Tuning a minibinder against a bacterial nucleotidyltransferase domain

The target is a polymerase beta nucleotidyltransferase domain-containing protein from Bacillota, possibly just one domain of it: MLLEKILPVLERYNVHTCYLFGSRATGGAGPDSDVDLAVLFFPYDPTVHNLDLQVEMEAALSRTLHPLKVDLVFLQKEKITFRFEVISSGKVIYCRDHDERTDFEDIVVRDYLDFAPFLNRYYREMLEAIEGGEFFAE

The starting design is an 84-residue minibinder: SLTMIIRAPPAPIEKESLPALADIVDDFRELKRQYSPEEVIERMYEVIKKALKKYKGFSARKEKENIFIVEHKGIKFTIRLKKN

Predicted complex (target, then binder):
Amino acid sequence: MLLEKILPVLERYNVHTCYLFGSRATGGAGPDSDVDLAVLFFPYDPTVHNLDLQVEMEAALSRTLHPLKVDLVFLQKEKITFRFEVISSGKVIYCRDHDERTDFEDIVVRDYLDFAPFLNRYYREMLEAIEGGEFFAE
Amino acid sequence: SLTMIIRAPPAPIEKESLPALADIVDDFRELKRQYSPEEVIERMYEVIKKALKKYKGFSARKEKENIFIVEHKGIKFTIRLKKN
């Protein structure tokens, strides 16, 4: 259903993998909820897979799914915490090659687990600062 | 230069609120690398709204050009951008 509609756009732009994430993936969506899509490109090249392309693709997907709004993310450009969130709780709705996708996902898991102790300490320090009055960021 | 200040009422804060707040701080720092203080202030509310889409149960409003309210689980976080 969703894939059937967006597949021509995914193929036109050489998308390798597409995840559905957010409320439509986790079961909290209403009929008017945004469609949150995250994509992978192999190879990924930030000079090609840039903001202009993202805007163009988002417009094409939004036209295809009208009147629903599409929020499109290039997952490879996102922070490790968001990459981990999408591969963990999102649904794979399109994938050209299972092994290439799972290789990517394995790297995300490894990198997240390496980062997680520092992240958890940062969260604890932020919580303590806010509860103590205020948190500053420069 | 700009400093971001985050405050909340005296109440227990759910740790589930912290990932979104941390993302907002990171996005603020990224904006500062790319834009003047005036441009950061202009862009920050849209950046906050985009960051919050990744998480459940958040709402946001702009109280002033440099003051934003982010609410989660009944706690209102005041985010202020201050020039030094």
């Amino acid at each position: 259903m969703l894939l059937e509609k967006i597949l021509p756009v995914l193929e036109r732009y050489n998308v390798h993998t597409c995840y559905l994430f957010g409320s439509r993936a986790t079961g909290g969506a209403g009929p008017d909820s945004d469609v949150d899509l995250a994509v992978l490109f192999f190879p990924y090249d930030p000079t090609v897979h840039n903001l202009d392309l993202q805007v163009e693709m988002e417009a094409a997907l939004s036209r295809t799914l009208h009147p629903l709004k599409v929020d499109l993310v290039f997952l490879q450009k996102e922070k490790i915490t968001f990459r981990f969130e999408v591969i963990s709780s999102g649904k794979v709705i399109y994938c050209r090659d299972h092994d290439e996708r799972t290789d990517f996902e394995d790297i995300v898991v490894r990198d997240y687990l390496d980062f997680a102790p520092f992240l958890n300490r940062y969260y604890r320090e932020m919580l303590e600062a806010i509860e103590g009055g205020e948190f500053f960021a420069e | 230069s700009l400093t971001m200040i985050i405050r909340a009422p005296p109440a227990p804060i759910e740790k589930e609120s912290l990932p979104a707040l941390a993302d907002i701080v990171d996005d603020f720092r990224e904006l500062k690398r790319q834009y003047s203080p005036e441009e950061v202030i202009e862009r920050m509310y849209e950046v906050i709204k985009k960051a919050l889409k990744k998480y459940k149960g958040f709402s946001a409003r702009k109280e002033k050009e440099n003051i934003f309210i982010v609410e989660h689980k009944g706690i209102k976080f005041t985010i202020r951008l201050k020039k030094n």

The site has three parts. The binder's first strand pairs with the target's C-terminal strand at F135 and A137. The binder's first helix lies against target Y122, Y123, M126 and L127, and its D23, D26 and D27 form salt bridges with target K79. Its second helix reaches target D34, D71, E78 and F82.

All structures and binding outcomes here are computed, not measured. Each variant is made from the best design so far and compared with it, and every substitution is in the binder.

What does R7H do? R7, in the first strand, lies against target E134 and forms a salt bridge with it.

Prediction: Computed binding is about the same, so R7 stays. The histidine only grazes target I130, G133 and E134. The salt bridge is gone, which suggests that it contributes little.

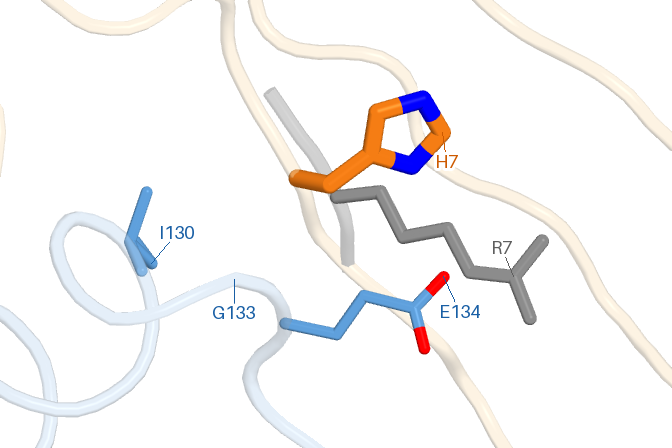
R7H near target I130, G133 and E134, with the old side chain in gray, the new one in orange and target residues in blue. Throughout, dashed lines are the polar contacts of just the one model drawn; the text follows the consensus of the predictions, so the two can differ.

What happens with M4K? M4, in the same strand, makes a backbone hydrogen bond with target A137.

Prediction: Computed binding goes down sharply, and M4 is kept. The variant cannot be placed reliably on the target, so its contacts are unknown. Lysine could make the same backbone bond, so the side chain is the likely cause. A charge here may disturb the hydrophobic packing that holds the strand in position.

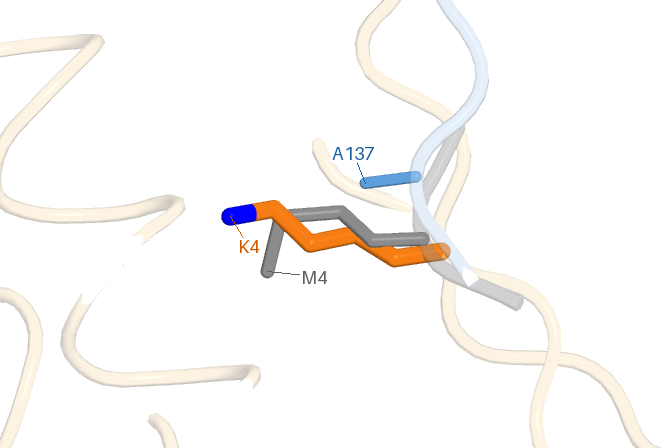
M4K beside target A137, with the variant laid onto the earlier design's pose.

How does R33K fare? R33 sits in the first helix and has no consistent contact with the target.

Prediction: No real change in affinity is expected, and the substitution is left behind. Lysine keeps the positive charge and likewise makes no lasting contact.

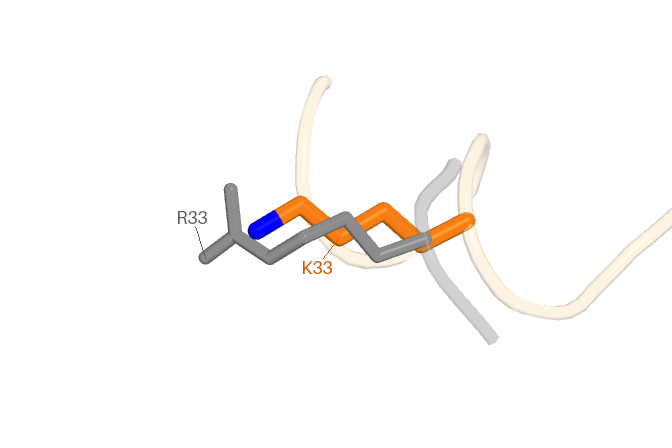
R33K, with no target residue close enough to be drawn.

What is the effect of K54L? K54, in the second helix, forms a salt bridge with target E78 and rests against target F82.

Prediction: This substitution is expected to enhance affinity, and it is carried forward. L54 nestles against target F21, F82 and E85. Binder K50 takes over the bridge to E78, binder D23 gains a hydrogen bond to target T81, and binder K53 shifts its packing from target D71 to D36. Leucine probably suits the aromatic rings better than lysine does, while a neighbor preserves the charge pairing.

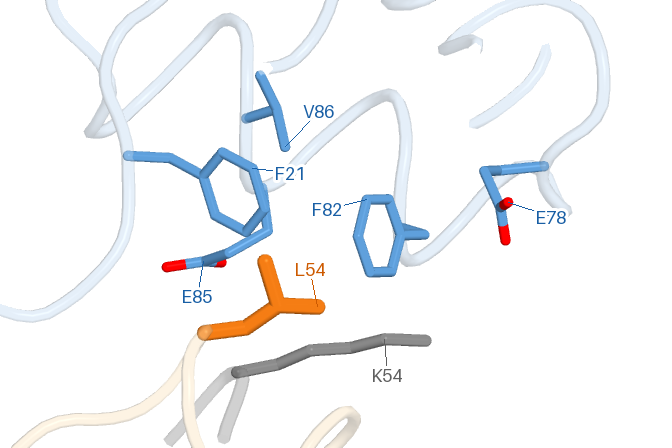
K54L among target F21, E78, F82, E85 and V86.

What about L2P? L2, at the start of the first strand, only brushes target A137 and E138.

Prediction: Computed binding holds roughly steady, so L2 remains. The proline has no regular contact with the target. Proline lacks the backbone NH used in strand pairing, but this position seems to lie outside the paired stretch.

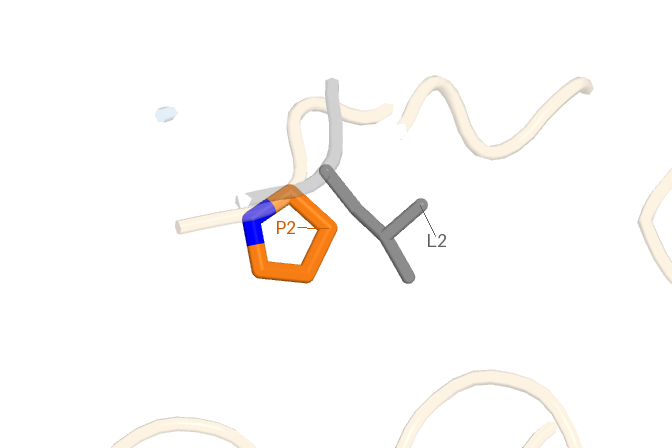
L2P, with no target residue near enough to show.

What comes of R7K/P19K? R7 pairs with target E134, while P19, in the first helix, lies against target Y123.

Prediction: Computed binding goes up, and both substitutions join the best design so far. K7 still lies along E134, though without the salt bridge in this model. K19 keeps the Y123 contact and adds a salt bridge with target E85. Binder K15 now hydrogen-bonds to target N120 and touches Y123, while binder I6 loses contact with target I130. The new charge pair is a plausible reason for the gain, but neither substitution is tested alone.

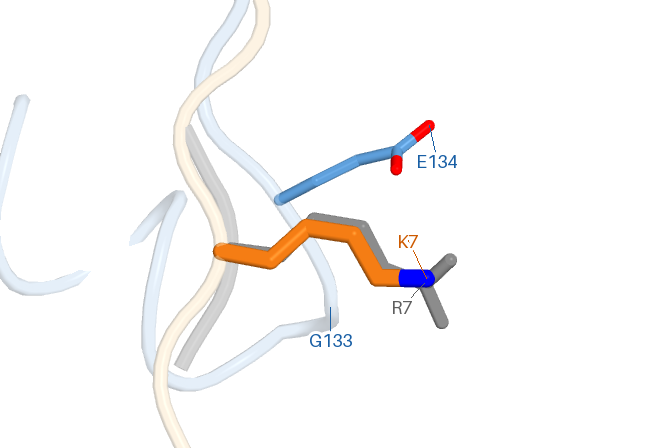
R7K next to target G133 and E134.

How does I6F/K50R turn out? I6 pairs backbones with target F135 and leans on its side chain. K50, in the second helix, bridges to target E78 and touches F82.

Prediction: The pair is expected to reduce affinity greatly and is discarded. F6 keeps the contacts with F135, but R50 merely skims target L72, V73 and E78. Binder D23 loses its hydrogen bonds to target K79 and T81, and binder V25 comes away from F135. The lost E78 bridge, a bulkier ring shifting the helix, or both could be responsible.

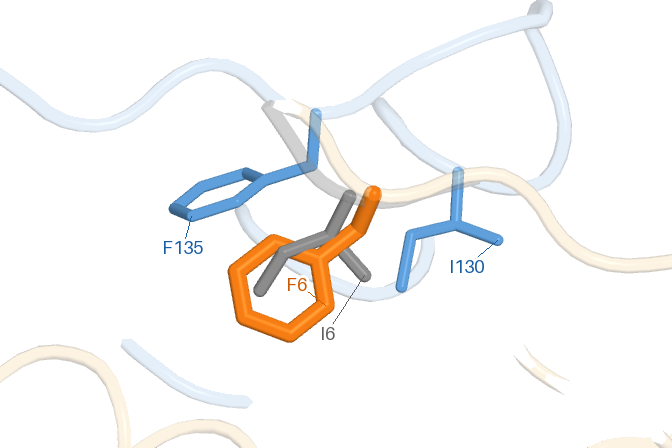
I6F beside target I130 and F135.

What does S36T do? S36 lies in a loop and makes no persistent target contact.

Prediction: Computed binding hardly moves, and S36 is retained. Threonine adds only a methyl group and does not engage the target either.

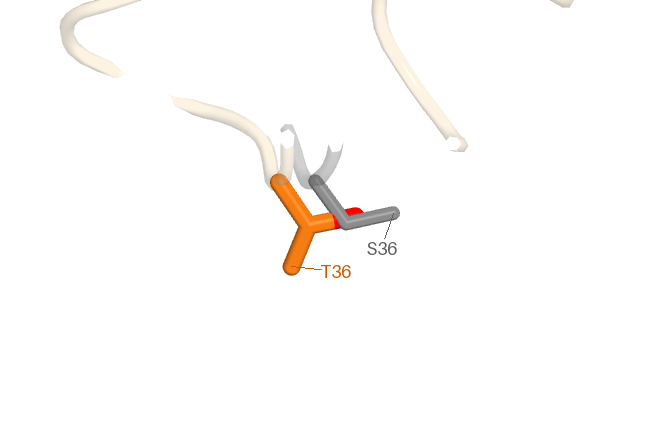
S36T, with no target residue within drawing range.

What follows from E42K? E42, in the second helix, has no stable contact with the target.

Prediction: The substitution is expected neither to help nor to hurt, and it is not adopted. K42 also stays clear of the target, which probably explains why reversing the charge matters so little.

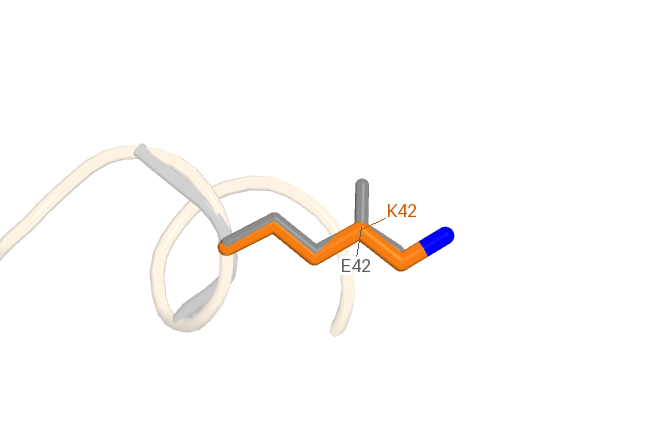
E42K, with no target residue close enough to appear.

What happens with V25L? V25, in the first helix, fits against target F135 and A137.

Prediction: Computed binding goes down steeply, so valine stays. L25 keeps those contacts and also reaches target Y122 and M126. Binder R29 gains a hydrogen bond to Y122, while binder Y55 loses contact with target E85. More contacts need not mean a better fit: the longer side chain may crowd this space and shift the binder.

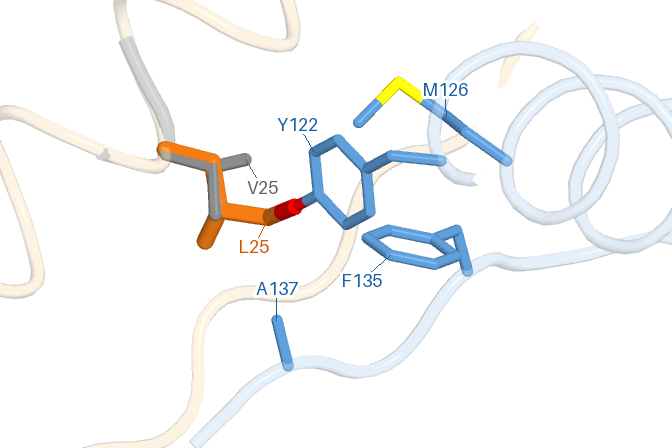
V25L among target Y122, M126, F135 and A137.

How does Y55N fare? Y55, in the loop after the second helix, rests against target E85.

Prediction: This is expected to hurt badly, and Y55 is kept. Asparagine makes no sustained target contact. Binder K19 loses its bridge to E85, and binder D23 its hydrogen bonds to target K79 and T81. These wider losses suggest that the ring helps hold the surrounding interface in shape.

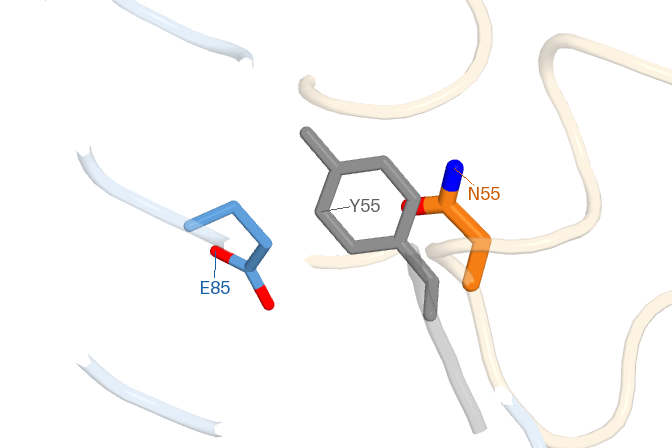
Y55N near target E85.

What is the effect of A22G/R29Y? Both positions are in the first helix. A22 sits against target Y122 and Y123, and R29 hydrogen-bonds to the backbone of target E138.

Prediction: Together they are expected to reduce affinity, and neither is carried forward. G22 makes only glancing contact with target Y122, Y123 and M126. Y29 keeps the E138 bond and, along with binder F28, touches target A137, which binder V25 lets go. Glycine removes a packing methyl and tends to destabilize helices, making it a reasonable suspect, but the tyrosine cannot be cleared.

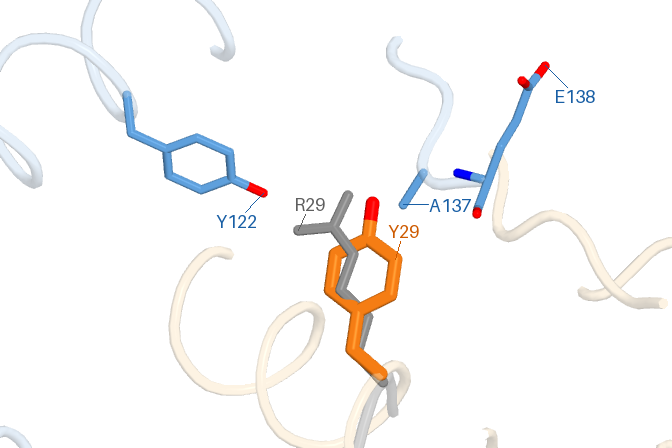
R29Y beside target Y122, A137 and E138.

What does R29K do? Here the arginine that bonds to the backbone of target E138 is the only residue changed.

Prediction: Computed binding is essentially unchanged, so R29 stays. Lysine just brushes target A137 and E138, and binder Y55 slips off target E85. Neither the hydrogen bond nor that contact appears essential in itself.

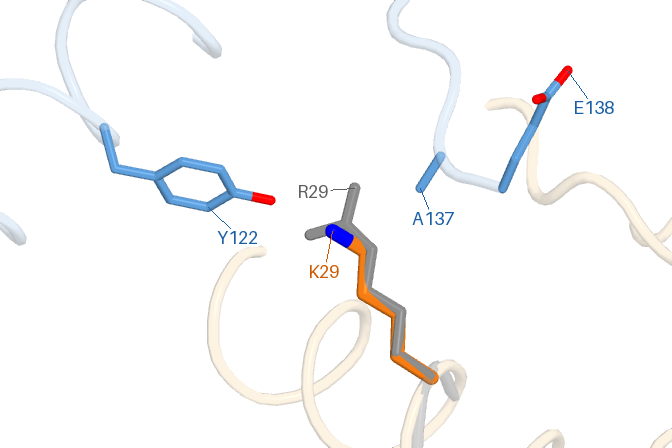
R29K near target Y122, A137 and E138.

What comes of K19Q/K56P? K19 bridges to target E85 and touches Y123. K56, in the loop after the second helix, lightly touches target T26 and G27.

Prediction: Computed binding goes down, and both lysines are kept. Q19 still meets Y123 but, being uncharged, cannot form the salt bridge. P56 settles against T26, and binder Y55 loses contact with E85. The drop fits a useful role for the K19 charge, although proline may also distort the loop.

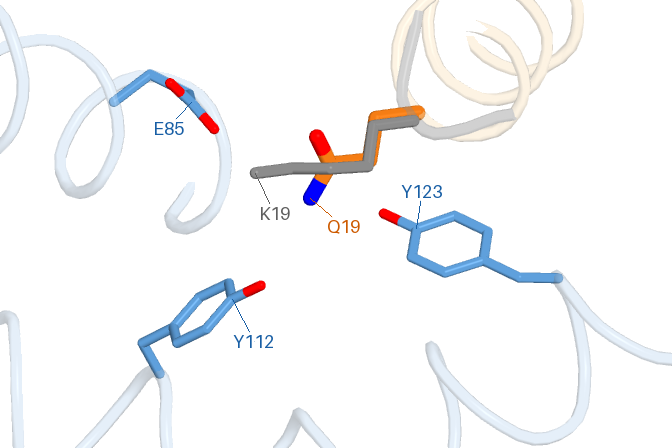
K19Q with target E85, Y112 and Y123.

How does Y55M turn out? This replaces the tyrosine lying against target E85 with a flexible, nonpolar side chain.

Prediction: A large reduction in affinity is expected, and tyrosine remains. M55 finds no lasting target contact. Because R29K loses the same E85 contact with little effect, the ring probably has another role, perhaps bracing the binder itself, that neither methionine nor asparagine can fill.

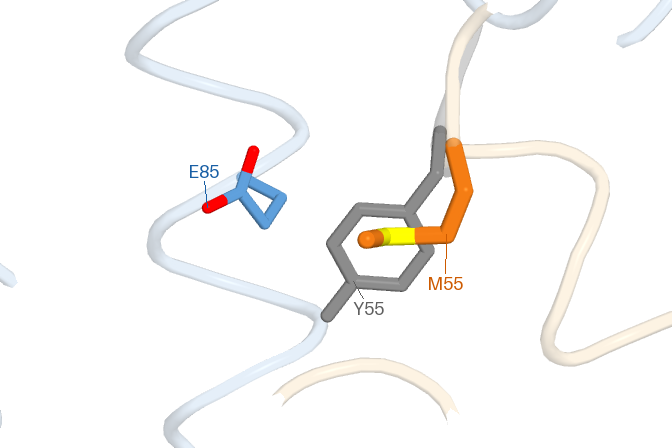
Y55M near target E85.

What about A51V? A51, in the second helix, has no regular contact with the target.

Prediction: The substitution is expected to help, and it is adopted. V51 has no regular target contact either, so the contacts do not explain the gain. Valine might improve packing within the binder.

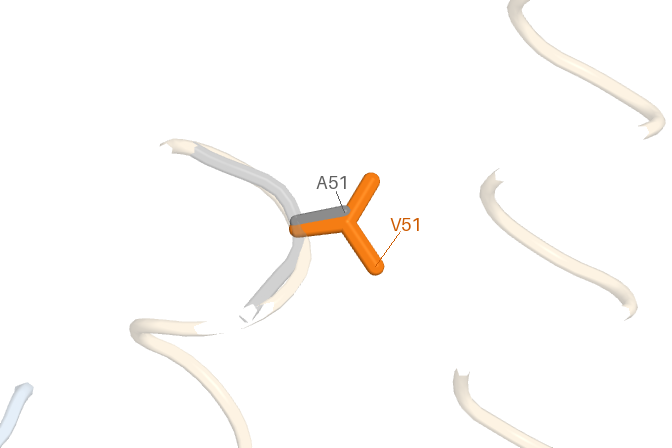
A51V, with no target residue near enough to be drawn.

The best design overall carries R7K/P19K/A51V/K54L. Its predicted binding is far stronger than that of the starting design, and its interface is modelled with confidence: SLTMIIKAPPAPIEKESLKALADIVDDFRELKRQYSPEEVIERMYEVIKKVLKLYKGFSARKEKENIFIVEHKGIKFTIRLKKN

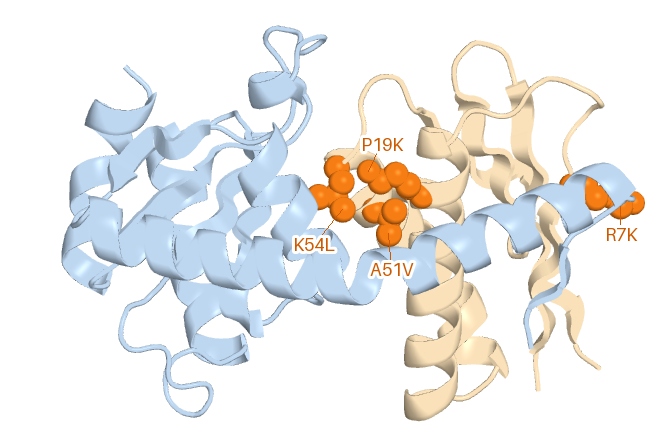
The whole final complex, with the target in pale blue, the binder in pale orange and side chains that differ from the start as orange spheres.

For this target, the predictions favor a binder strand paired with target F135 and A137, with methionine rather than lysine at binder position 4. Along the first helix, they favor nonpolar side chains against target Y122, Y123, M126, L127 and F135, as supplied by binder L18, A22 and a compact V25. They also favor leucine at binder position 54 against target F21 and F82, valine at 51 and tyrosine at 55.

Around these contacts, the best model matches charges. Binder K19 meets target E85, binder K50 meets E78, and binder K53 meets D34, D36 and D71. Binder D23, D26 and D27 surround target K79, though these aspartates and K53 are never varied. Binder positions 2, 7, 29, 33, 36 and 42 tolerate the single substitutions tried.

The predictions argue most clearly against lysine at binder position 4, extra length at 25, and asparagine or methionine at 55. They also disfavor I6F/K50R, A22G/R29Y and K19Q/K56P, but only as pairs, with no single substitution shown to be responsible.